Mutating a nanobody against a Chitinophaga acetyltransferase

The target is an acetyltransferase from Chitinophaga.

Target sequence: MENQTKKNIVIIGSSGHAMVAADIISLMPEYHIAGFTDASRPPGTLCRGPLAVLGNENDLPQLLQAHHIRGGFIAIGDNWVRSLVAARIKALLPDFHFINAIHPSAILSPSLTIGSGNMIGANAVINAGTRIGNFTIINTSSCIEHDNILEDYASVAPGTITGGNVNIGAFTAVGIGAVIRHRINIGAHTIIGAGSLVLKDIPDYNTWYGSPAKMMGTRKAGDKYL

Starting nanobody, numbered sequentially along the chain: QVQLVESGGGLVQPGGSLRLSCAASGFPLSNEYMTWVRQAPGKGPEWIAVIVGDDTFYRTDSTKGRFTISRDNAKNTLYLQMTSLKPEDTALYYCAKLEVDENDELIEYRGPGTQVTVSS

Backbone model:
Amino acid sequence: MENQTKKNIVIIGSSGHAMVAADIISLMPEYHIAGFTDASRPPGTLCRGPLAVLGNENDLPQLLQAHHIRGGFIAIGDNWVRSLVAARIKALLPDFHFINAIHPSAILSPSLTIGSGNMIGANAVINAGTRIGNFTIINTSSCIEHDNILEDYASVAPGTITGGNVNIGAFTAVGIGAVIRHRINIGAHTIIGAGSLVLKDIPDYNTWYGSPAKMMGTRKAGDKYL
Amino acid sequence: QVQLVESGGGLVQPGGSLRLSCAASGFPLSNEYMTWVRQAPGKGPEWIAVIVGDDTFYRTDSTKGRFTISRDNAKNTLYLQMTSLKPEDTALYYCAKLEVDENDELIEYRGPGTQVTVSS
Repeated sequence: MENQTKKNIVIIGSSGHAMVAADIISLMPEYHIAGFTDASRPPGTLCRGPLAVLGNENDLPQLLQAHHIRGGFIAIGDNWVRSLVAARIKALLPDFHFINAIHPSAILSPSLTIGSGNMIGANAVINAGTRIGNFTIINTSSCIEHDNILEDYASVAPGTITGGNVNIGAFTAVGIGAVIRHRINIGAHTIIGAGSLVLKDIPDYNTWYGSPAKMMGTRKAGDKYL
Repeated sequence: QVQLVESGGGLVQPGGSLRLSCAASGFPLSNEYMTWVRQAPGKGPEWIAVIVGDDTFYRTDSTKGRFTISRDNAKNTLYLQMTSLKPEDTALYYCAKLEVDENDELIEYRGPGTQVTVSS
């Protein structure tokens, strides 16, 4: 009878990132995973134990009906691609509920404000006054200090550490183990390389890396970075 | 078989207008990620706009306010309405269907493109 009170949800995507999301969601008592969607894999493809691909995103209206699905989670690591998928689901299903996948070991300030569709990985810490938008990824063992702002579709990879009053613009990806000094503003659509030490503000549409981080180039929306 | 064929390009004077068409076959346009992309000589491709359903999801800043993406699902045709054309708009314009693969990578199925040349 416990399963009758859980909300059925679907995971959008079936990559390795989706398996991480599935593990997180399986630890959350309010949800039951009905399965996955993927455009490139046939229905019935097994992804995690008995859980399989149910169809593609275009099938969502029918899948929601057939499986009594009440919402879902977009498990796509690339920030730009995740935004395209979110836009499509909103167009197909304006009332679709996007859940947050929050690992139970994450330590979140009571004063955190957070939108929907976010992933917060194991052992992540988010401190007082921080604001998190929608569809962000705050990955494993990252530390987000006080009064940060992470805009929609921003991501911080495992082991990222920020100081206080750091702003990270929309679609920006911060690489594994990067360290960002306090009071830094990082623009939108920007890439911070793995292991970088960020000591200066960084504009929109840039790629920076190194210790100390330096400009390595410019980029356009949708440029591949993973 | 996904097929996209662009038309409507040509030579136009600065300040002029053009409407590009992209006829799609082998799949319905409705509910697909569709885009117009341009590529000028010696430059990388630039996404102009992305449409999902009837909503424009993305527009590049360089053409915002001048270019409009739209679709006619009954004709299975995507459009790019271009106004206030500038010499820097000279490029090969193509439409593309976007698909997310099993590795969360974006795959582009494009047409051959139509040339737009803005010159006095």

All structures and binding outcomes here are computed rather than measured.

Would a design with V52Y and D104I be preferred over the starting nanobody, the initial reference?

Prediction: No, the reference is expected to bind far better. Binder V52 in CDR2 rests against target A87 and R88, while D104 in CDR3 hydrogen-bonds to target S15 and touches I76. The mutant cannot be placed reliably, so its contacts are unknown.

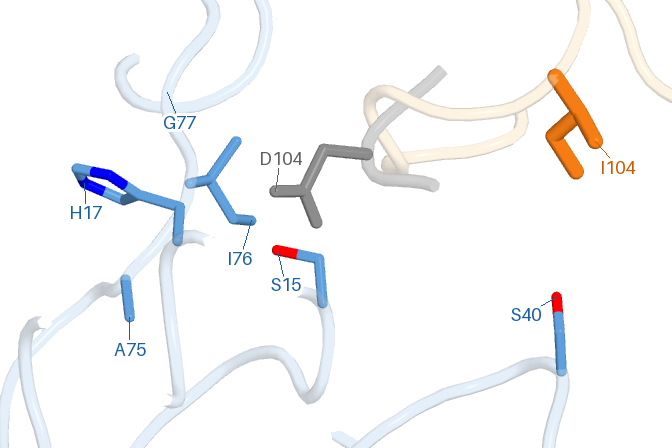
D104I overlaid on the reference pose near target S15 and I76, with the old side chain gray, the new one orange and target residues blue. Only one of the repeated predictions is pictured each time, with dashes for its possible hydrogen bonds; the text goes by what most predictions agree on, which may be fewer bonds.

Do the CDR1 mutations E32G and Y33H impair binding?

Prediction: Yes, modelled binding is severely impaired, and no dependable pose emerges. Binder E32 hydrogen-bonds to target N58 and forms a salt bridge with R88. Binder Y33 hydrogen-bonds to target E57 and covers L84, V85 and R88. Removing the charge and shrinking the ring may both contribute.

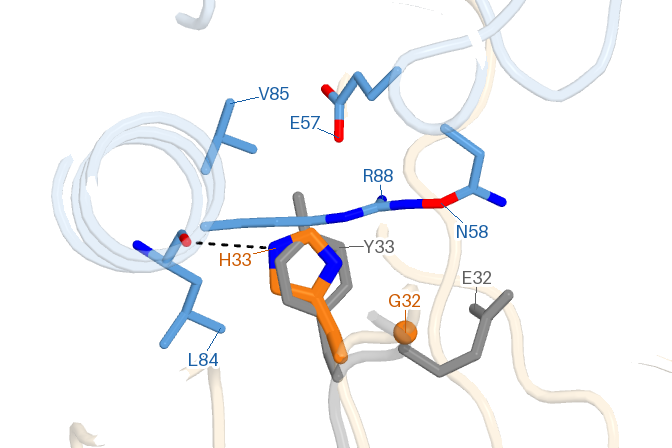
E32G and Y33H beside target E57, N58, L84, V85 and R88.

Do F57H and D101G leave the target bound more firmly?

Prediction: Yes, more firmly in the model. Binder F57 in CDR2 lies against target W80, S83, L84 and A87. Histidine keeps the S83 and A87 contacts, and its polar ring adds a hydrogen bond to S83. Binder position 101 only grazes target S40 either way. The new bond may help, though neither mutation is tested alone. This design becomes the reference.

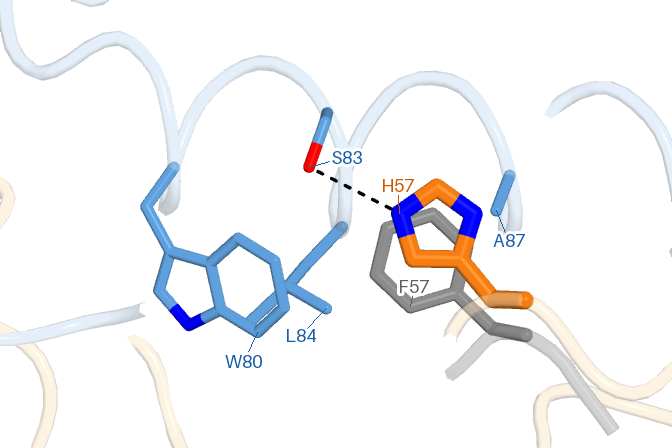
F57H beside target W80, S83, L84 and A87.

Do N31W and Y33W make the nanobody a weaker binder?

Prediction: Not weaker, about equivalent as computed. Binder W31 keeps the backbone hydrogen bond to target R88 and reaches L92. Binder W33 still covers target L84, V85 and R88, trading the E57 hydrogen bond for one to the L84 backbone. Large aromatics seem tolerated here, but the reference stays.

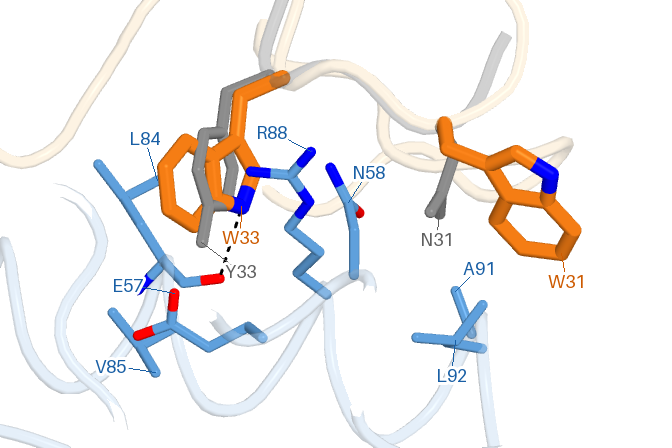
N31W and Y33W beside target E57, L84, V85, R88 and L92.

Could V50Y and Y58W in CDR2 cost the binder some grip?

Prediction: Yes, the modelled grip loosens. Binder Y50 presses against target W80 and L84, which valine only brushes, and W58 retains contact with target W80 and A221. However, binder H57 loses its hydrogen bond and packing with target S83, perhaps displaced by the added bulk.

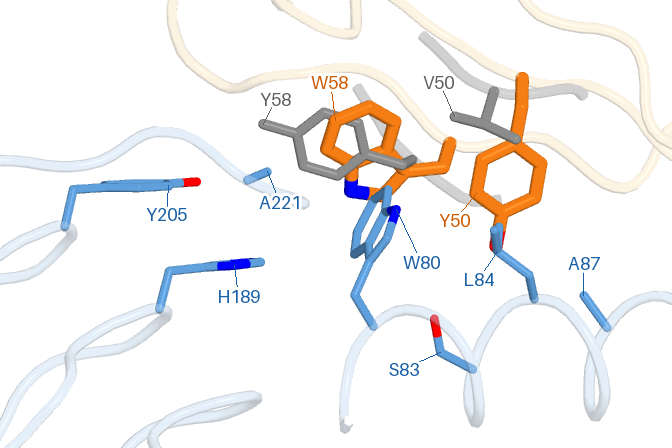
V50Y and Y58W beside target W80, S83, L84 and A221.

Does the H57D design gain or lose affinity?

Prediction: It loses predicted affinity. Aspartate finds no stable partner where histidine meets target S83 and A87, suggesting that a short, charged side chain suits this helix poorly. Binder E105 also loses its salt bridge to target K224.

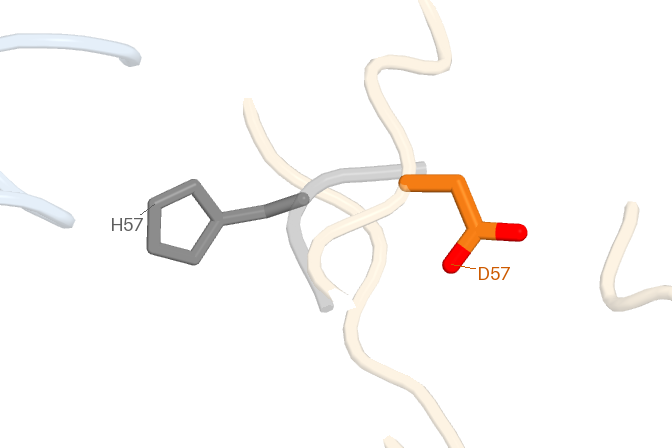
H57D, with the old binder overlaid on the new pose.

Would V52Y with D104T be preferred over the reference?

Prediction: No, the reference is expected to bind far better. No trustworthy pose shows what replaces valine's contacts with target A87 and R88, or aspartate's with S15 and I76. Both V52Y designs fare badly, so tyrosine may crowd the helix, but both also remove binder D104.

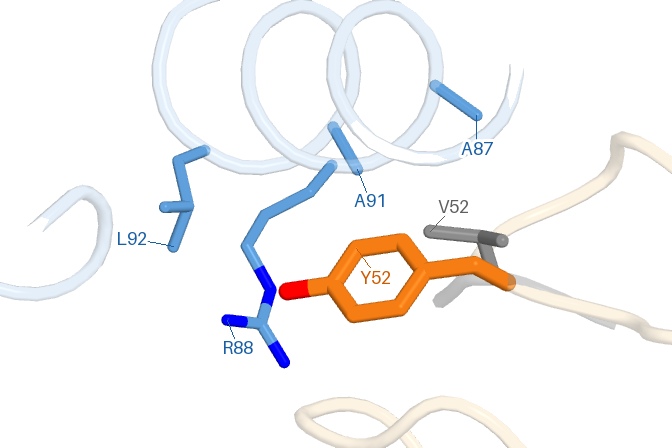
V52Y beside target A87, R88, A91 and L92.

Do Y33D and G53L impair binding?

Prediction: Yes, computed binding suffers greatly, leaving the pose uncertain. Aspartate removes the ring covering target L84, V85 and R88 and may repel E57. Binder G53 in CDR2 just brushes target A91, and leucine might not fit there.

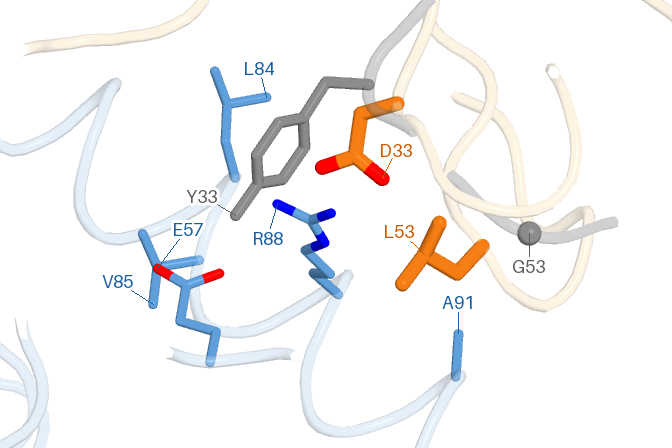
Y33D and G53L overlaid on the reference pose near target E57, L84, R88 and A91.

Does L106I in CDR3 leave the target held more firmly?

Prediction: No, less firmly in the model. Isoleucine keeps leucine's contact with target L84 and adds V81, but binder Y33 loses target V85, and binder D104 loses its hydrogen bond to target S15. Branching nearer the backbone may shift the surrounding fit.

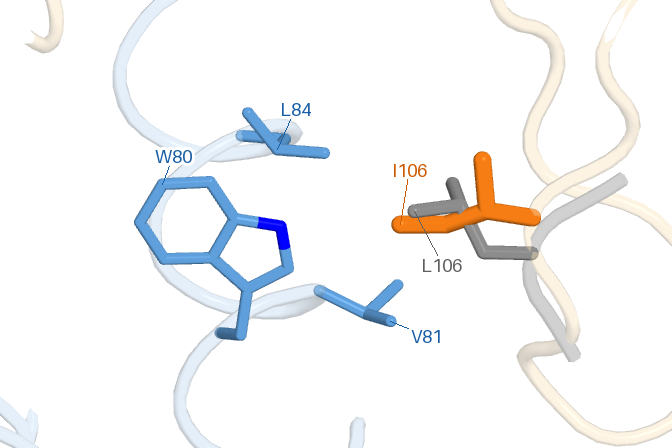
L106I beside target W80, V81 and L84.

Do V100I and E102A in CDR3 make a weaker binder?

Prediction: Not weaker; it is computed to be stronger. Binder V100 touches target V81, and the longer isoleucine also reaches V85. Binder position 102 only skims target S40 before and after. Fuller hydrophobic packing, the removed charge or both could explain the gain. Both mutations enter the reference.

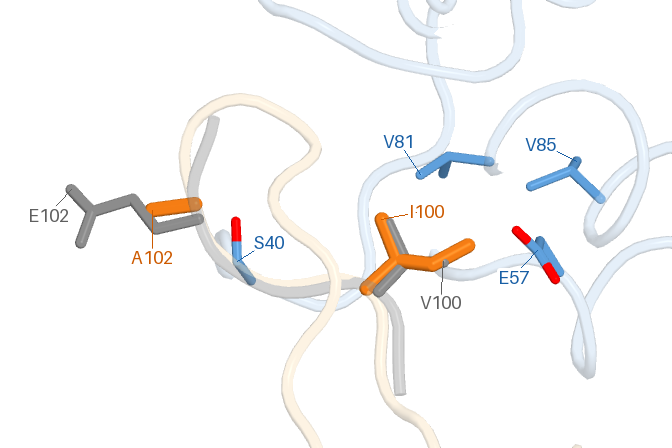
V100I and E102A beside target S40, V81 and V85.

Could N31Y and I100W cost the binder some grip?

Prediction: Yes, the modelled grip loosens sharply, with no reliable pose. Binder N31 bonds to target R88 through the backbone, and I100 fits against target V81 and V85. Since binder position 31 accepts tryptophan in an earlier design, crowding at 100 is the likelier cause, though unproven.

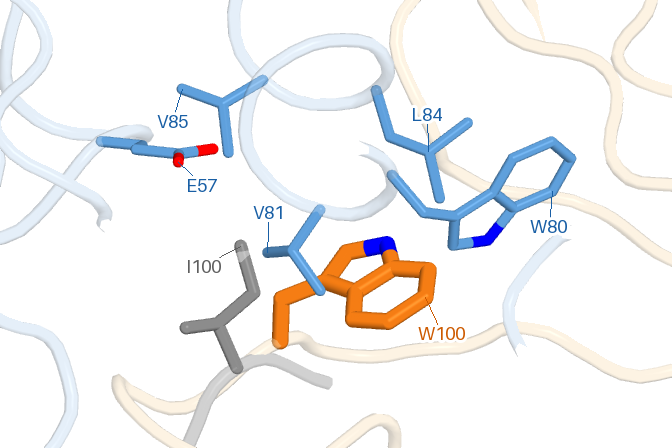
I100W beside target W80, V81, L84 and V85.

Does a design with H57F and A102E gain or lose affinity?

Prediction: It loses predicted affinity. Both mutations restore starting residues. Phenylalanine regains target W80 and L84 but cannot hydrogen-bond to S83, while glutamate restores a charge that scarcely meets target S40. Their effects cannot be separated.

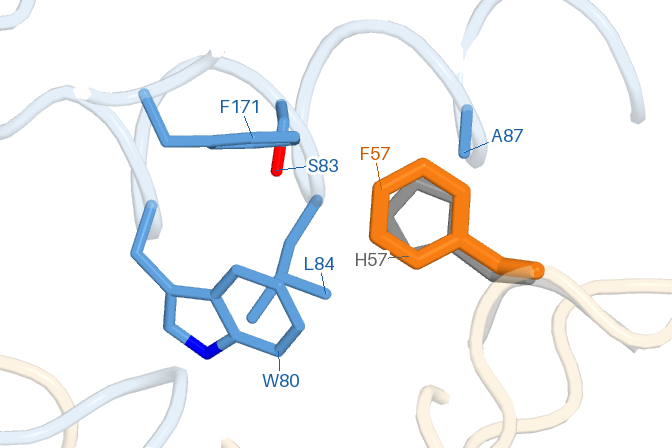
H57F beside target W80, S83, L84 and A87.

Would D55S in CDR2 be preferred over the reference?

Prediction: Yes, it is expected to bind better, and it becomes the reference. Aspartate has no lasting contact and serine only grazes target A87, so the benefit is probably indirect. Binder E32 recovers its hydrogen bond to target N58, and binder V50 and H57 settle against target L84. H57 also loses its bond to target S83, which is evidently dispensable.

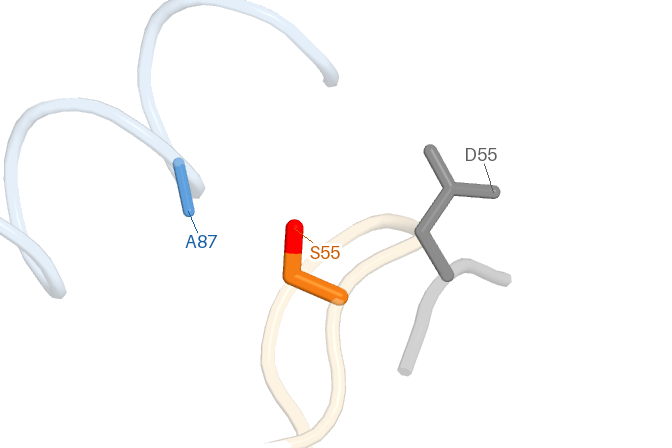
D55S beside target A87.

Do V52I and R59W in CDR2 impair binding?

Prediction: Yes, modelled binding is heavily impaired. Binder I52 adds target A87 to valine's L84 and R88 contacts. Binder R59 forms a salt bridge with target D223, shares a backbone hydrogen bond with A221 and lies against K220 despite their like charges. Tryptophan gives these up and merely brushes target W80 and L84, plausibly the main cost.

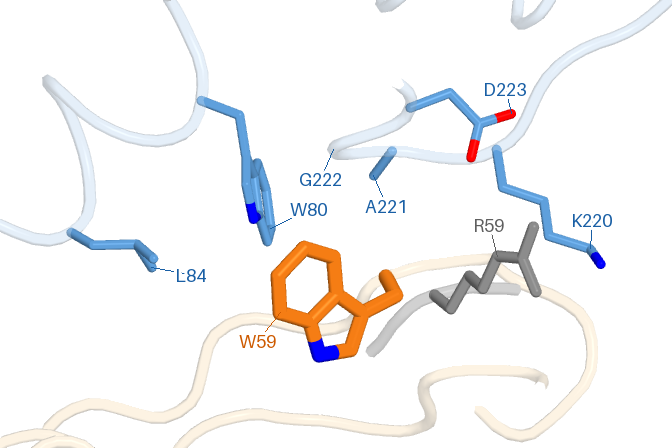
R59W with target W80, L84, K220, A221 and D223.

Does E32W leave the target bound more firmly?

Prediction: No, less firmly as computed. Tryptophan hardly engages target N58 and R88, where glutamate supplies a hydrogen bond and a salt bridge. A new salt bridge from binder E46 to target K220 apparently fails to compensate.

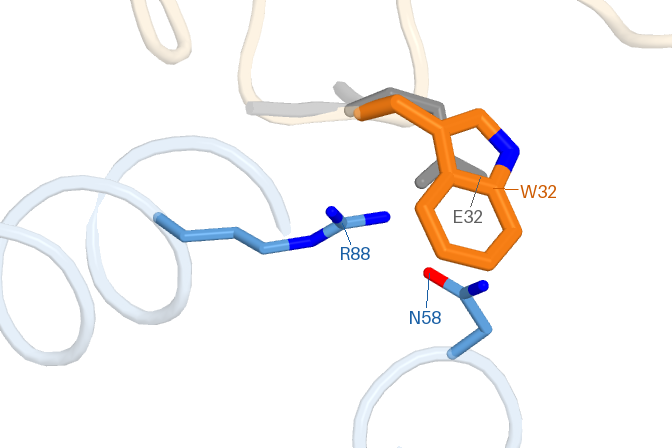
E32W beside target N58 and R88.

Do H57M and R59S make a weaker binder?

Prediction: Yes, a weaker binder in the model. Methionine touches target A87 instead of histidine's W80 and L84. Serine, short and uncharged, keeps none of arginine's contacts with target K220, A221 and D223. Either loss could matter.

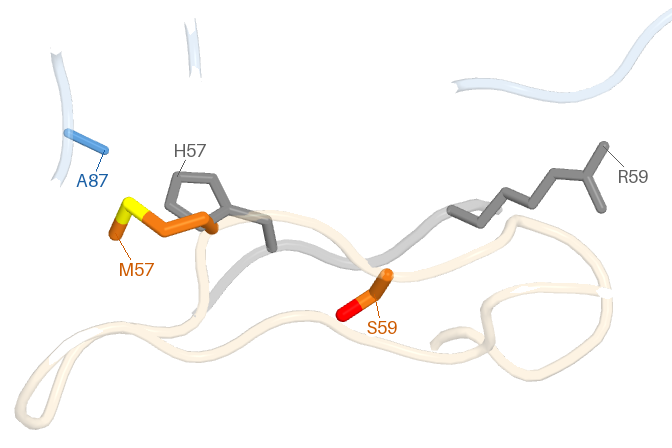
H57M and R59S with target A87, the old binder overlaid on the new pose.

The best design carries D55S, F57H, V100I, D101G and E102A. It has a confidently modelled interface and is predicted to bind far better than the start.

Final sequence: QVQLVESGGGLVQPGGSLRLSCAASGFPLSNEYMTWVRQAPGKGPEWIAVIVGDSTHYRTDSTKGRFTISRDNAKNTLYLQMTSLKPEDTALYYCAKLEIGANDELIEYRGPGTQVTVSS

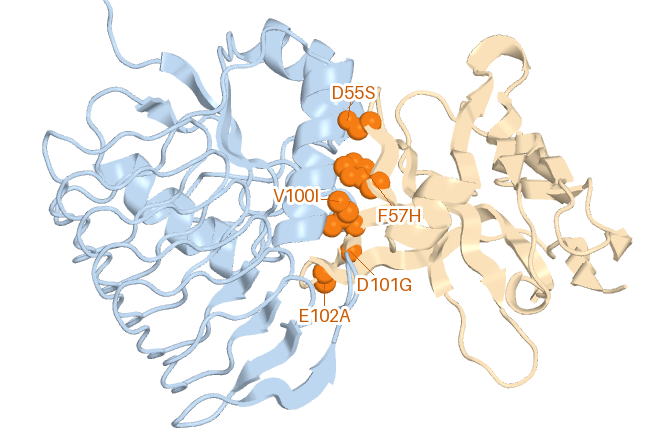
The final complex, with the target pale blue, the binder pale orange and side chains that differ from the start as orange spheres.

The predictions favor a binder that covers the target helix bearing W80, V81, L84, V85 and R88 with rings and moderately sized hydrophobic side chains. On the binder, that means a large aromatic at 33, framework W47, valines at 50 and 52, histidine at 57, isoleucine at 100 and leucine at 106.

Around that patch, they favor matched polar partners: binder E32 with target N58 and R88, binder R59 with target D223, and binder E105 with target K224. Binder D104 finishes hydrogen-bonded to the backbone of target G77 and D78. Small neutral residues replace poorly engaged acids at binder 55, 101 and 102, although only D55S is tested alone.

The predictions disfavor E32W, H57D and L106I individually. Paired mutations also suggest avoiding extra bulk at binder 52, tryptophan at 100, a smaller polar residue at 33, and the loss of R59 or D104.